The target is Cmr5, a protein associated with the type III-B CRISPR RAMP module of Caldicoprobacter faecalis. The sequence used here may cover only one domain of it.

Target sequence: MYSSLESIINDVAFKIVERGVLADKGEIDNFLGVLSGDGVYAMWVYAKSKGKDEKLMNELKPVLQRIVPDKFRDGNDYESFFKEIAEDLPTLLFVKDILERILTYARYHAKAMEGSR

Starting binder, a 125-residue nanobody: EVQLVESGGGLVEAGGSLRLSCVASGLTLSINAMAWFRQVPGQEREFVSHIKRSDGSTYYADSVKGRFTISRDNAKNAMYLQMNELKPDDTAVYYCAALGPAVSITTDPESYIFWGQGTQVTVSS

Folding the sequences together gives this model.
Amino acid sequence: MYSSLESIINDVAFKIVERGVLADKGEIDNFLGVLSGDGVYAMWVYAKSKGKDEKLMNELKPVLQRIVPDKFRDGNDYESFFKEIAEDLPTLLFVKDILERILTYARYHAKAMEGSR
Amino acid sequence: EVQLVESGGGLVEAGGSLRLSCVASGLTLSINAMAWFRQVPGQEREFVSHIKRSDGSTYYADSVKGRFTISRDNAKNAMYLQMNELKPDDTAVYYCAALGPAVSITTDPESYIFWGQGTQVTVSS
């Protein structure tokens, strides 16, 4: 048995919102803006500046372990990980694409939850 | 994101030939290798062949070696499987699969994160 990448992305996006890791659409938009405009490392530093780096990375861990297992090892120093992928453009672009998709779906989930409250 | 679309399956008599195609689209720079797997209902997916993006090196399961040839066209983001001397035991759904970046080459289907929908190959006796 194997899980599709789309299934994992959807699950992580839902949990980010359900567990309150990113509180609302506005906060998700801020993270997505930093990611899209300034890159993967910048988004992690931004998360750290908001005290959310640990919670966010805990939710992202299953997707990173699935998509970049050779670079995302159990017990990773996150700073070392982001520096390592920055030296490998195919990996960096792939991780950025997946993170953008996760945040985009999380944005849709947050918007839907606002409507049901 | 990466999408894979297989084609070329069908019904063929034993001893015949088929050529399968797989076209990748989307963020194809992220593909490290492509592979063919096959599956008979009620069984796990079986490795058939893979080809590395970097040097074009190929590897085959023993059951198909000498009969099947994997090849690629990097300009078209395509991979092919030429299947010769087909046997009834080759009947299966054939899946195109791909490894992402930073994943070591392997025959383990659990390591492949990109999958097509599959194409049926049926070999009659």

The site on the target includes a helical surface bearing Pro90, Thr91, Leu93, Phe94, Asp97 and Arg101, a helix-to-loop stretch from Gln65 to Lys71, and the N-terminus around Tyr2 and Leu5. Nanobody residues are numbered sequentially, without an antibody scheme. Every structure, and every verdict on whether binding rises, falls or holds, is computed rather than measured.

## Step 1: positions 30 and 110

With serine 30 to isoleucine and glutamate 110 to isoleucine, the binder shows a predicted gain in affinity over the start. In CDR1, Ser30 meets only the target's Phe94, whereas Ile30 also reaches Pro90, plausibly covering more nonpolar surface. In CDR3, Ile110 keeps the glutamate's contact with target Tyr2 and its backbone hydrogen bond to Arg66. Both mutations are carried forward.

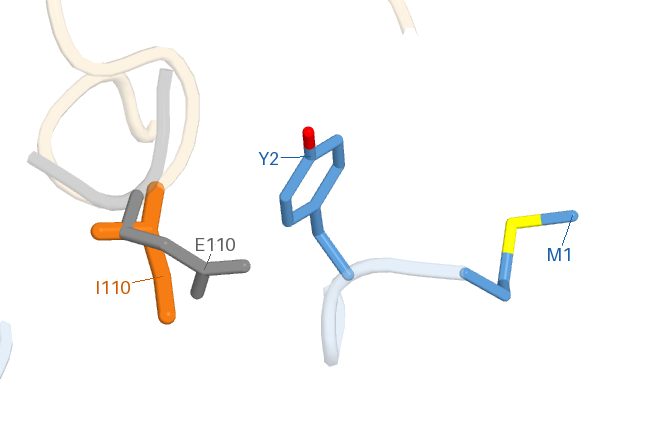
Glutamate 110 to isoleucine near target Met1 and Tyr2, with the old side chain gray, the new one orange and target residues blue. Only one of the repeated predictions is pictured each time, with dashes for its possible hydrogen bonds; only those that persist from model to model count as bonds in the text.

## Step 2: positions 110 and 113

The predicted effect of isoleucine 110 to glutamate and isoleucine 113 to phenylalanine is that binding gets neither stronger nor weaker. Position 110 keeps its contacts. Phe113, in CDR3, stays against the target's Arg66 and Ile67 but trades Phe94 for Leu5, perhaps an even exchange. Neither mutation is kept.

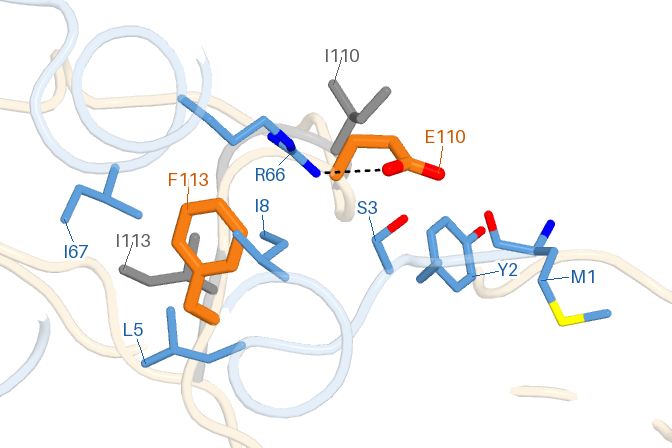
Isoleucine 113 to phenylalanine and isoleucine 110 to glutamate, with target Tyr2, Leu5, Arg66 and Ile67.

## Step 3: positions 30 and 104

As a result of isoleucine 30 to leucine and serine 104 to asparagine, predicted affinity decreases sharply. The variant cannot be placed reliably on the target. The original Ser104, in CDR3, hydrogen-bonds to target Asp70 through both backbone and side chain, a geometry the longer asparagine may not match. The reshaped side chain at 30 could also be responsible.

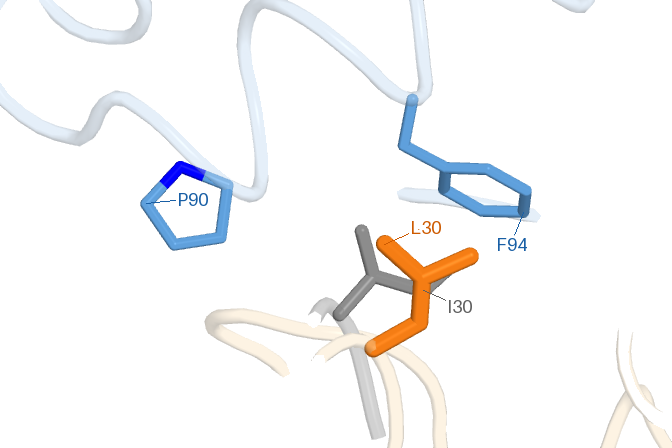
Isoleucine 30 to leucine beside target Pro90 and Phe94.

## Step 4: positions 106 and 110

Mutating threonine 106 to serine and isoleucine 110 to glutamate is expected to weaken binding. Position 106 in CDR3 makes no lasting target contact with either residue, and position 110 keeps the same partners, so the contacts do not explain the loss.

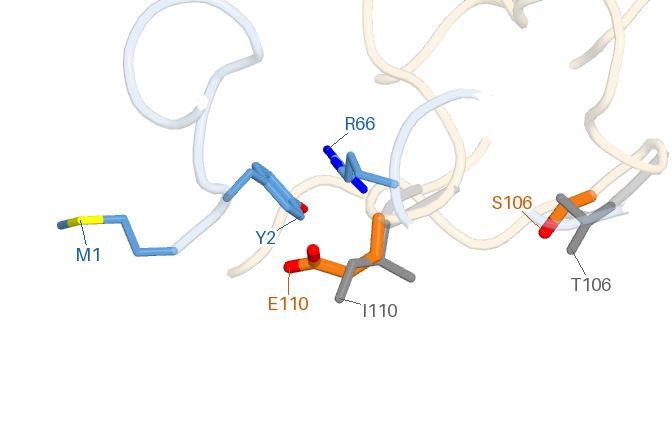
Isoleucine 110 to glutamate and threonine 106 to serine, with target Met1, Tyr2 and Arg66.

## Step 5: positions 30 and 113

Compared with the best design so far, the binder carrying isoleucine 30 to valine and isoleucine 113 to aspartate shows a large predicted loss of affinity. No dependable complex emerges. Ile113 lies among the target's Arg66, Ile67 and Phe94, where burying a charge is probably costly despite the nearby arginine. Valine also offers less surface at 30.

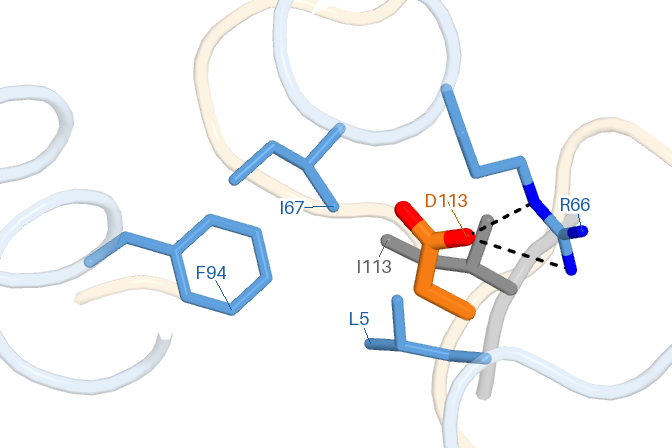
Isoleucine 113 to aspartate among target Leu5, Arg66, Ile67 and Phe94.

## Step 6: positions 30 and 101

The predicted effect of isoleucine 30 to proline and proline 101 to glycine is much weaker binding. The binder's placement becomes uncertain. Pro101, in CDR3, rests against the target's Pro90, Thr91 and Phe94. Glycine removes that ring and may loosen the loop, while proline at 30 may distort CDR1.

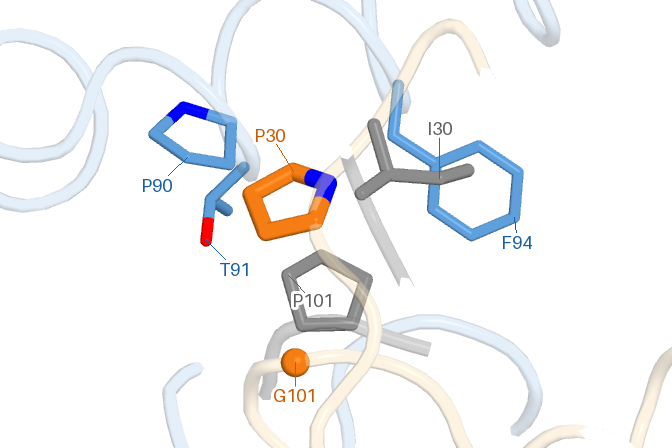
Proline 101 to glycine and isoleucine 30 to proline, laid onto the earlier design's pose, with target Pro90, Thr91 and Phe94.

## Step 7: position 113

As a result of isoleucine 113 to leucine, predicted affinity increases. Leucine meets the same target residues, Arg66, Ile67 and Phe94, while binder Leu29 loses contact with Pro90 and Leu93. The contacts alone do not explain the gain, but moving the branch point away from the backbone may give a more comfortable fit. Leu113 is kept.

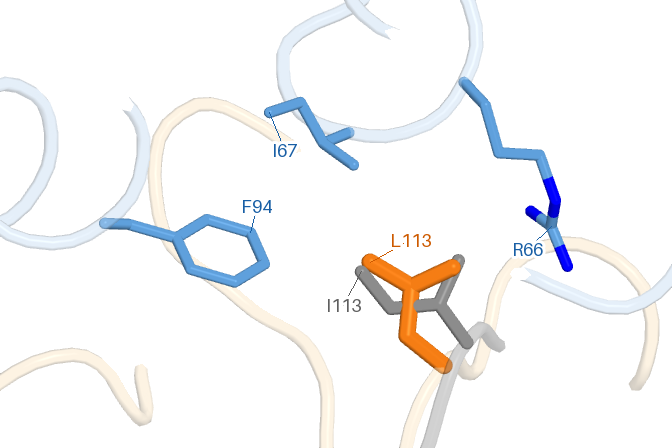
Isoleucine 113 to leucine against target Arg66, Ile67 and Phe94.

## Step 8: positions 111 and 114

Mutating serine 111 to arginine and phenylalanine 114 to leucine, both in CDR3, greatly weakens modelled binding. Ser111 only grazes target Arg66; the arginine reaches Pro69 but may bring like charges too close. Leu114 loses the contact with target Phe94. Binder Ile110 also loses its backbone hydrogen bond to Arg66, and binder Leu27 leaves Asp97, suggesting a wider disturbance.

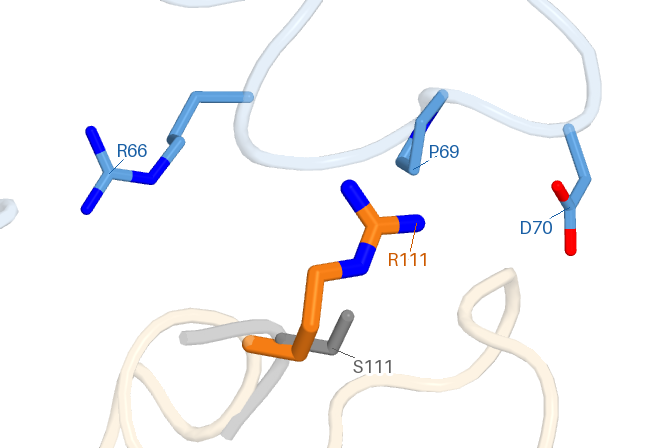
Serine 111 to arginine near target Arg66, Pro69 and Asp70.

## Step 9: positions 102 and 104

Against the best design so far, the binder carrying alanine 102 to tyrosine and serine 104 to histidine shows a steep predicted drop in affinity. Its position on the target is unresolved. Ala102, in CDR3, nestles against target Val68 and Lys71 and makes a backbone-to-backbone hydrogen bond with Asp70. So close an approach probably leaves little room for rings at 102 or 104.

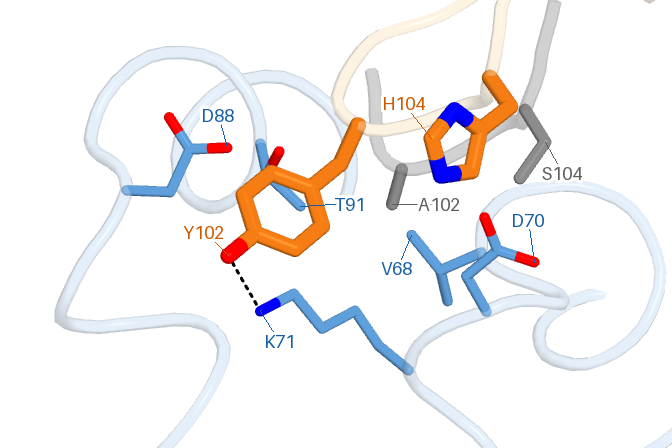
Alanine 102 to tyrosine and serine 104 to histidine, with target Val68, Asp70 and Lys71.

## Step 10: positions 110 and 113

The expected effect of isoleucine 110 to leucine and leucine 113 to isoleucine is weaker binding. Leu110 keeps the backbone bond to target Arg66 and picks up Tyr2, while position 113 keeps its partners. Undoing step 7 is a plausible cause, although the contacts show no loss.

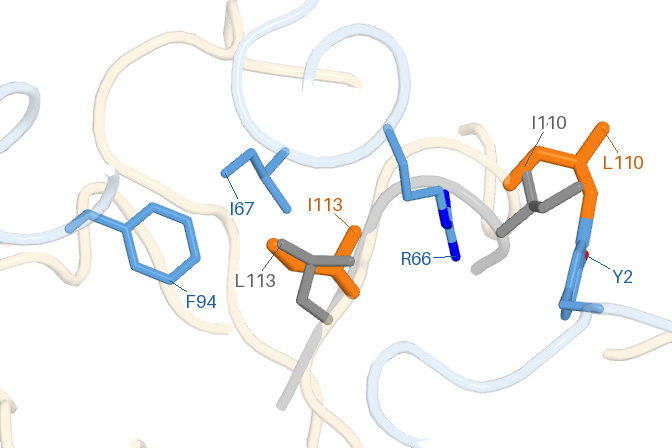
Leucine 113 to isoleucine and isoleucine 110 to leucine, with target Tyr2, Arg66, Ile67 and Phe94.

## Step 11: positions 30 and 110

As a result of isoleucine 30 to methionine and isoleucine 110 to tryptophan, predicted affinity decreases. Met30 retains the target's Phe94 but loses Pro90. Trp110 keeps the backbone bond to target Arg66 and also leans against that residue, which may not make up for the poorer fit of flexible methionine.

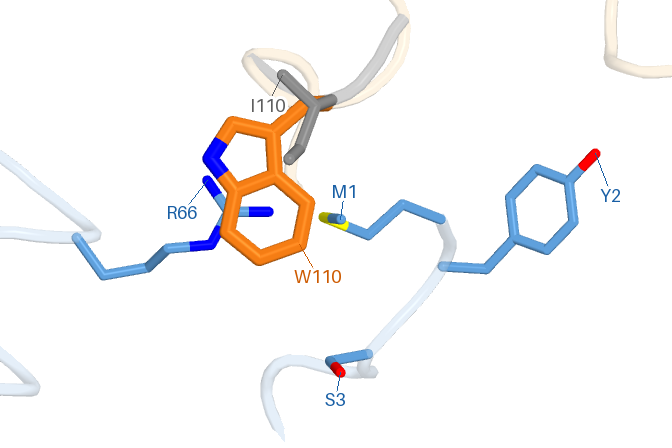
Isoleucine 110 to tryptophan near target Met1, Tyr2 and Arg66.

## Step 12: positions 102 and 103

Mutating alanine 102 to leucine and valine 103 to phenylalanine is expected to weaken binding greatly. No trustworthy bound arrangement is found. Val103 normally sits against target Pro69, beside the close backbone pairing of Ala102 with Asp70. As in step 9, extra bulk may push the two loops apart, even when it is nonpolar.

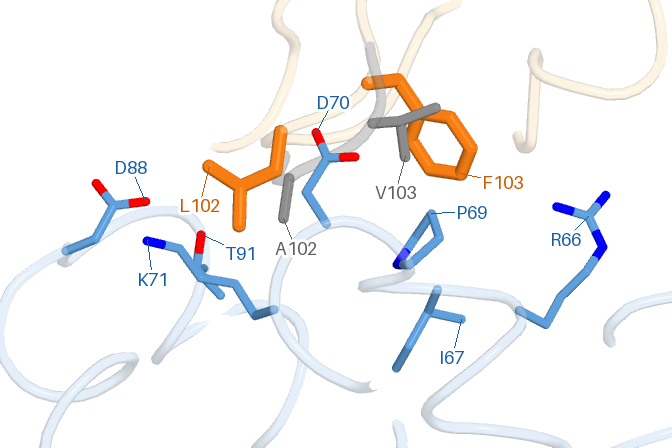
Alanine 102 to leucine and valine 103 to phenylalanine, with target Pro69, Asp70 and Lys71.

## Step 13: positions 109 and 111

Compared with the best design so far, the binder carrying proline 109 to phenylalanine and serine 111 to tryptophan shows a predicted gain in affinity. Pro109 has no persistent partner, whereas Phe109 meets target Tyr2. Trp111 spreads over the target's Arg66 and Pro69, both good partners for an aromatic face. Binder Trp115, in the framework, gains a hydrogen bond to Tyr2. These additions apparently outweigh Leu27 leaving target Asp97 and Leu113 leaving Arg66. Both mutations are kept.

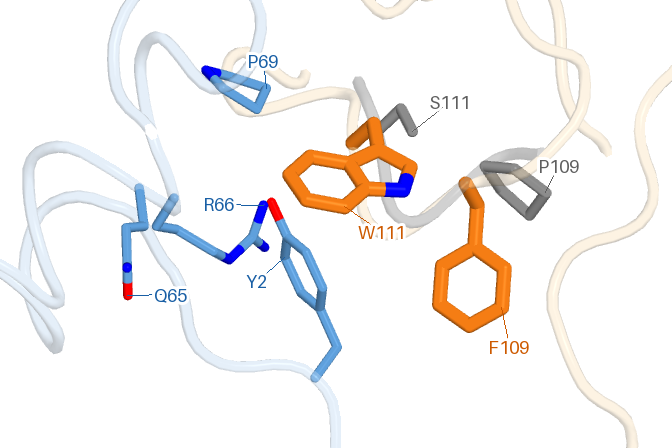
Serine 111 to tryptophan and proline 109 to phenylalanine, with target Tyr2, Arg66 and Pro69.

## Step 14: positions 101 and 104

The computed effect of proline 101 to glutamine and serine 104 to valine is far weaker binding. The complex cannot be modelled with confidence. Glutamine puts a flexible polar chain where proline meets the target's Pro90, Thr91 and Phe94, and valine lacks the hydroxyl that bonds to Asp70. Either could be enough.

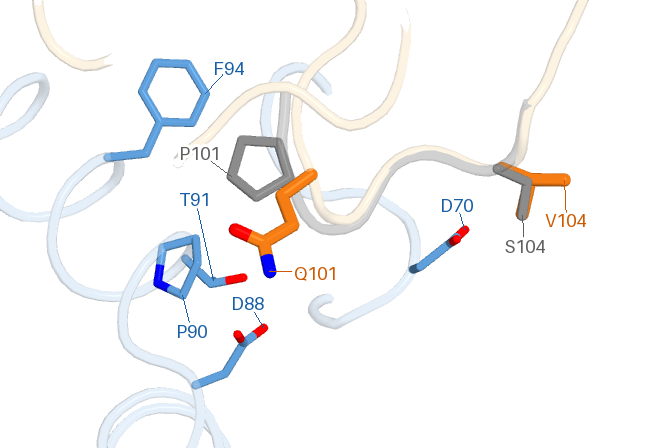
Proline 101 to glutamine and serine 104 to valine, laid onto the earlier design's pose, with target Asp70, Pro90, Thr91 and Phe94.

## Step 15: positions 105 and 114

As a result of isoleucine 105 to valine and phenylalanine 114 to tyrosine, predicted affinity falls steeply. Two modest changes leave the binder without a reliable placement. Phe114 contacts target Phe94, and an added hydroxyl may suit that nonpolar setting poorly. Ile105 has no lasting target contact but could support the shape of CDR3.

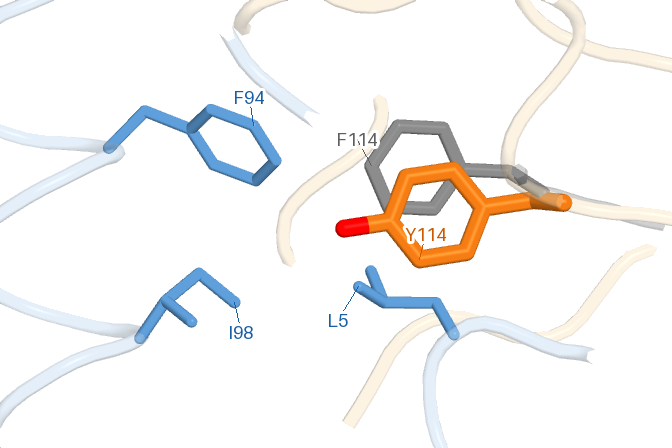
Phenylalanine 114 to tyrosine near target Leu5, Phe94 and Ile98.

## Step 16: positions 30 and 111

Mutating isoleucine 30 to serine and tryptophan 111 to serine greatly weakens modelled binding. Ser30 keeps the target's Phe94 but loses Pro90, and Ser111 gives up Pro69 and only brushes Arg66. Binder Leu113 regains Arg66, which seems little compensation for the nonpolar surface removed.

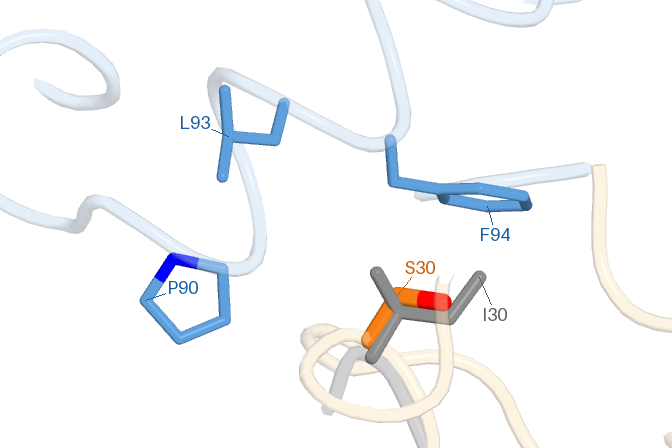
Isoleucine 30 to serine beside target Pro90, Leu93 and Phe94.

## Step 17: positions 32 and 114

Against the best design so far, the binder carrying asparagine 32 to arginine and phenylalanine 114 to methionine shows a predicted gain in affinity. In CDR1, Asn32 has no regular partner; Arg32 only skims target Asp70, though their opposite charges may help. Met114 loses target Phe94, so that contact appears dispensable and is unlikely to explain step 8 alone. Elsewhere, binder Leu113 trades Phe94 for Arg66, and binder Glu1 and Leu27 settle against Arg101 and Asp97, respectively. The gain may come from this overall adjustment. Both mutations are kept.

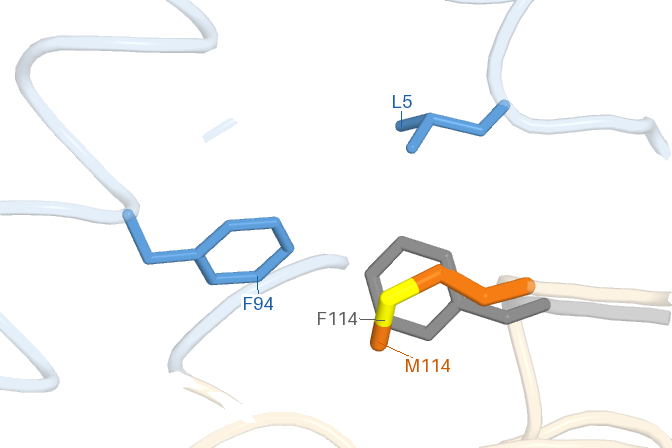
Phenylalanine 114 to methionine near target Leu5 and Phe94.

## Step 18: positions 30 and 112

The predicted effect of isoleucine 30 to leucine and tyrosine 112 to asparagine is much weaker binding. No convincing complex is obtained. In the best design so far, Ile30 lies against the target's Leu93 and Phe94, and Tyr112 makes a backbone hydrogen bond to Tyr2. Asparagine could still make that bond, so the problem may be lost ring support within CDR3, leucine's shape, or both.

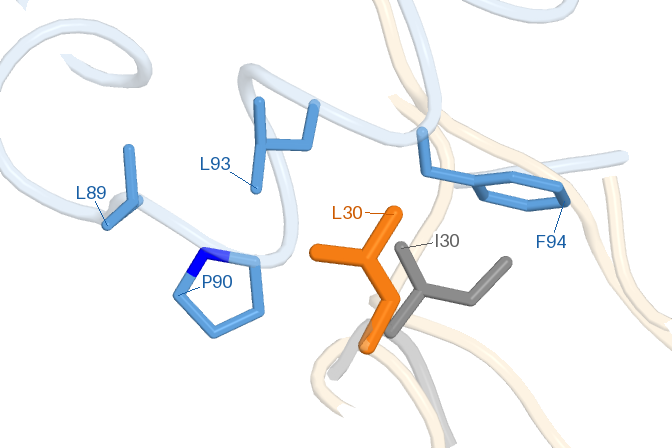
Isoleucine 30 to leucine, laid onto the earlier design's pose, with target Pro90, Leu93 and Phe94.

## The resulting design

The best design overall comes from step 17. It carries Ile30, Arg32, Phe109, Ile110, Trp111, Leu113 and Met114, has a confidently modelled interface, and is predicted to bind far better than the start.

Final sequence: EVQLVESGGGLVEAGGSLRLSCVASGLTLIIRAMAWFRQVPGQEREFVSHIKRSDGSTYYADSVKGRFTISRDNAKNAMYLQMNELKPDDTAVYYCAALGPAVSITTDFIWYLMWGQGTQVTVSS

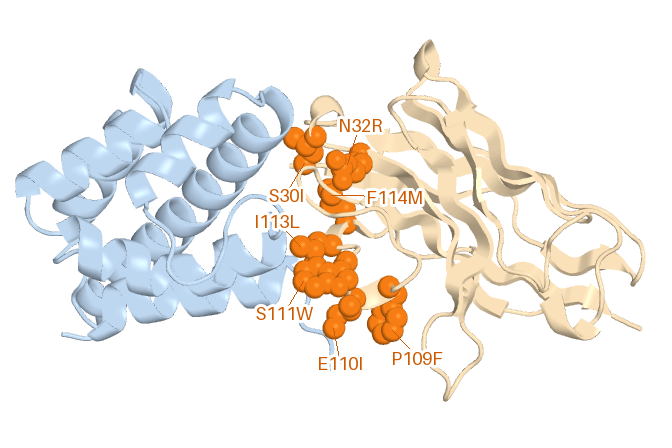
The whole final complex, with the target pale blue, the binder pale orange and side chains that differ from the start as orange spheres.

## What this target wants

On the target's helical surface from Pro90 to Phe94, the predictions favor compact nonpolar binder residues: isoleucine at 30 and proline at 101. Binder Leu27 extends this patch, and Glu1 forms a salt bridge with target Arg101. Along the target loop from Val68 to Lys71, they favor small side chains: Ala102, Val103 and Ser104, whose hydroxyl bonds to Asp70.

Around target Tyr2, Arg66 and Pro69 there is room for more, and the predictions favor aromatic residues at binder positions 109 and 111, with Ile110 and Tyr112 supplying backbone hydrogen bonds. At 113 they favor leucine over isoleucine, the only preference tested by a lone mutation. Arg32 and Met114 are favored as a pair, despite little direct contact.

The predictions argue against bulk at 102 to 104, replacing Pro101 or Ile30, aspartate at 113, arginine at 111, asparagine at 112 and tyrosine at 114. Each of these warnings comes from paired mutations, so the blame on any one residue remains an inference.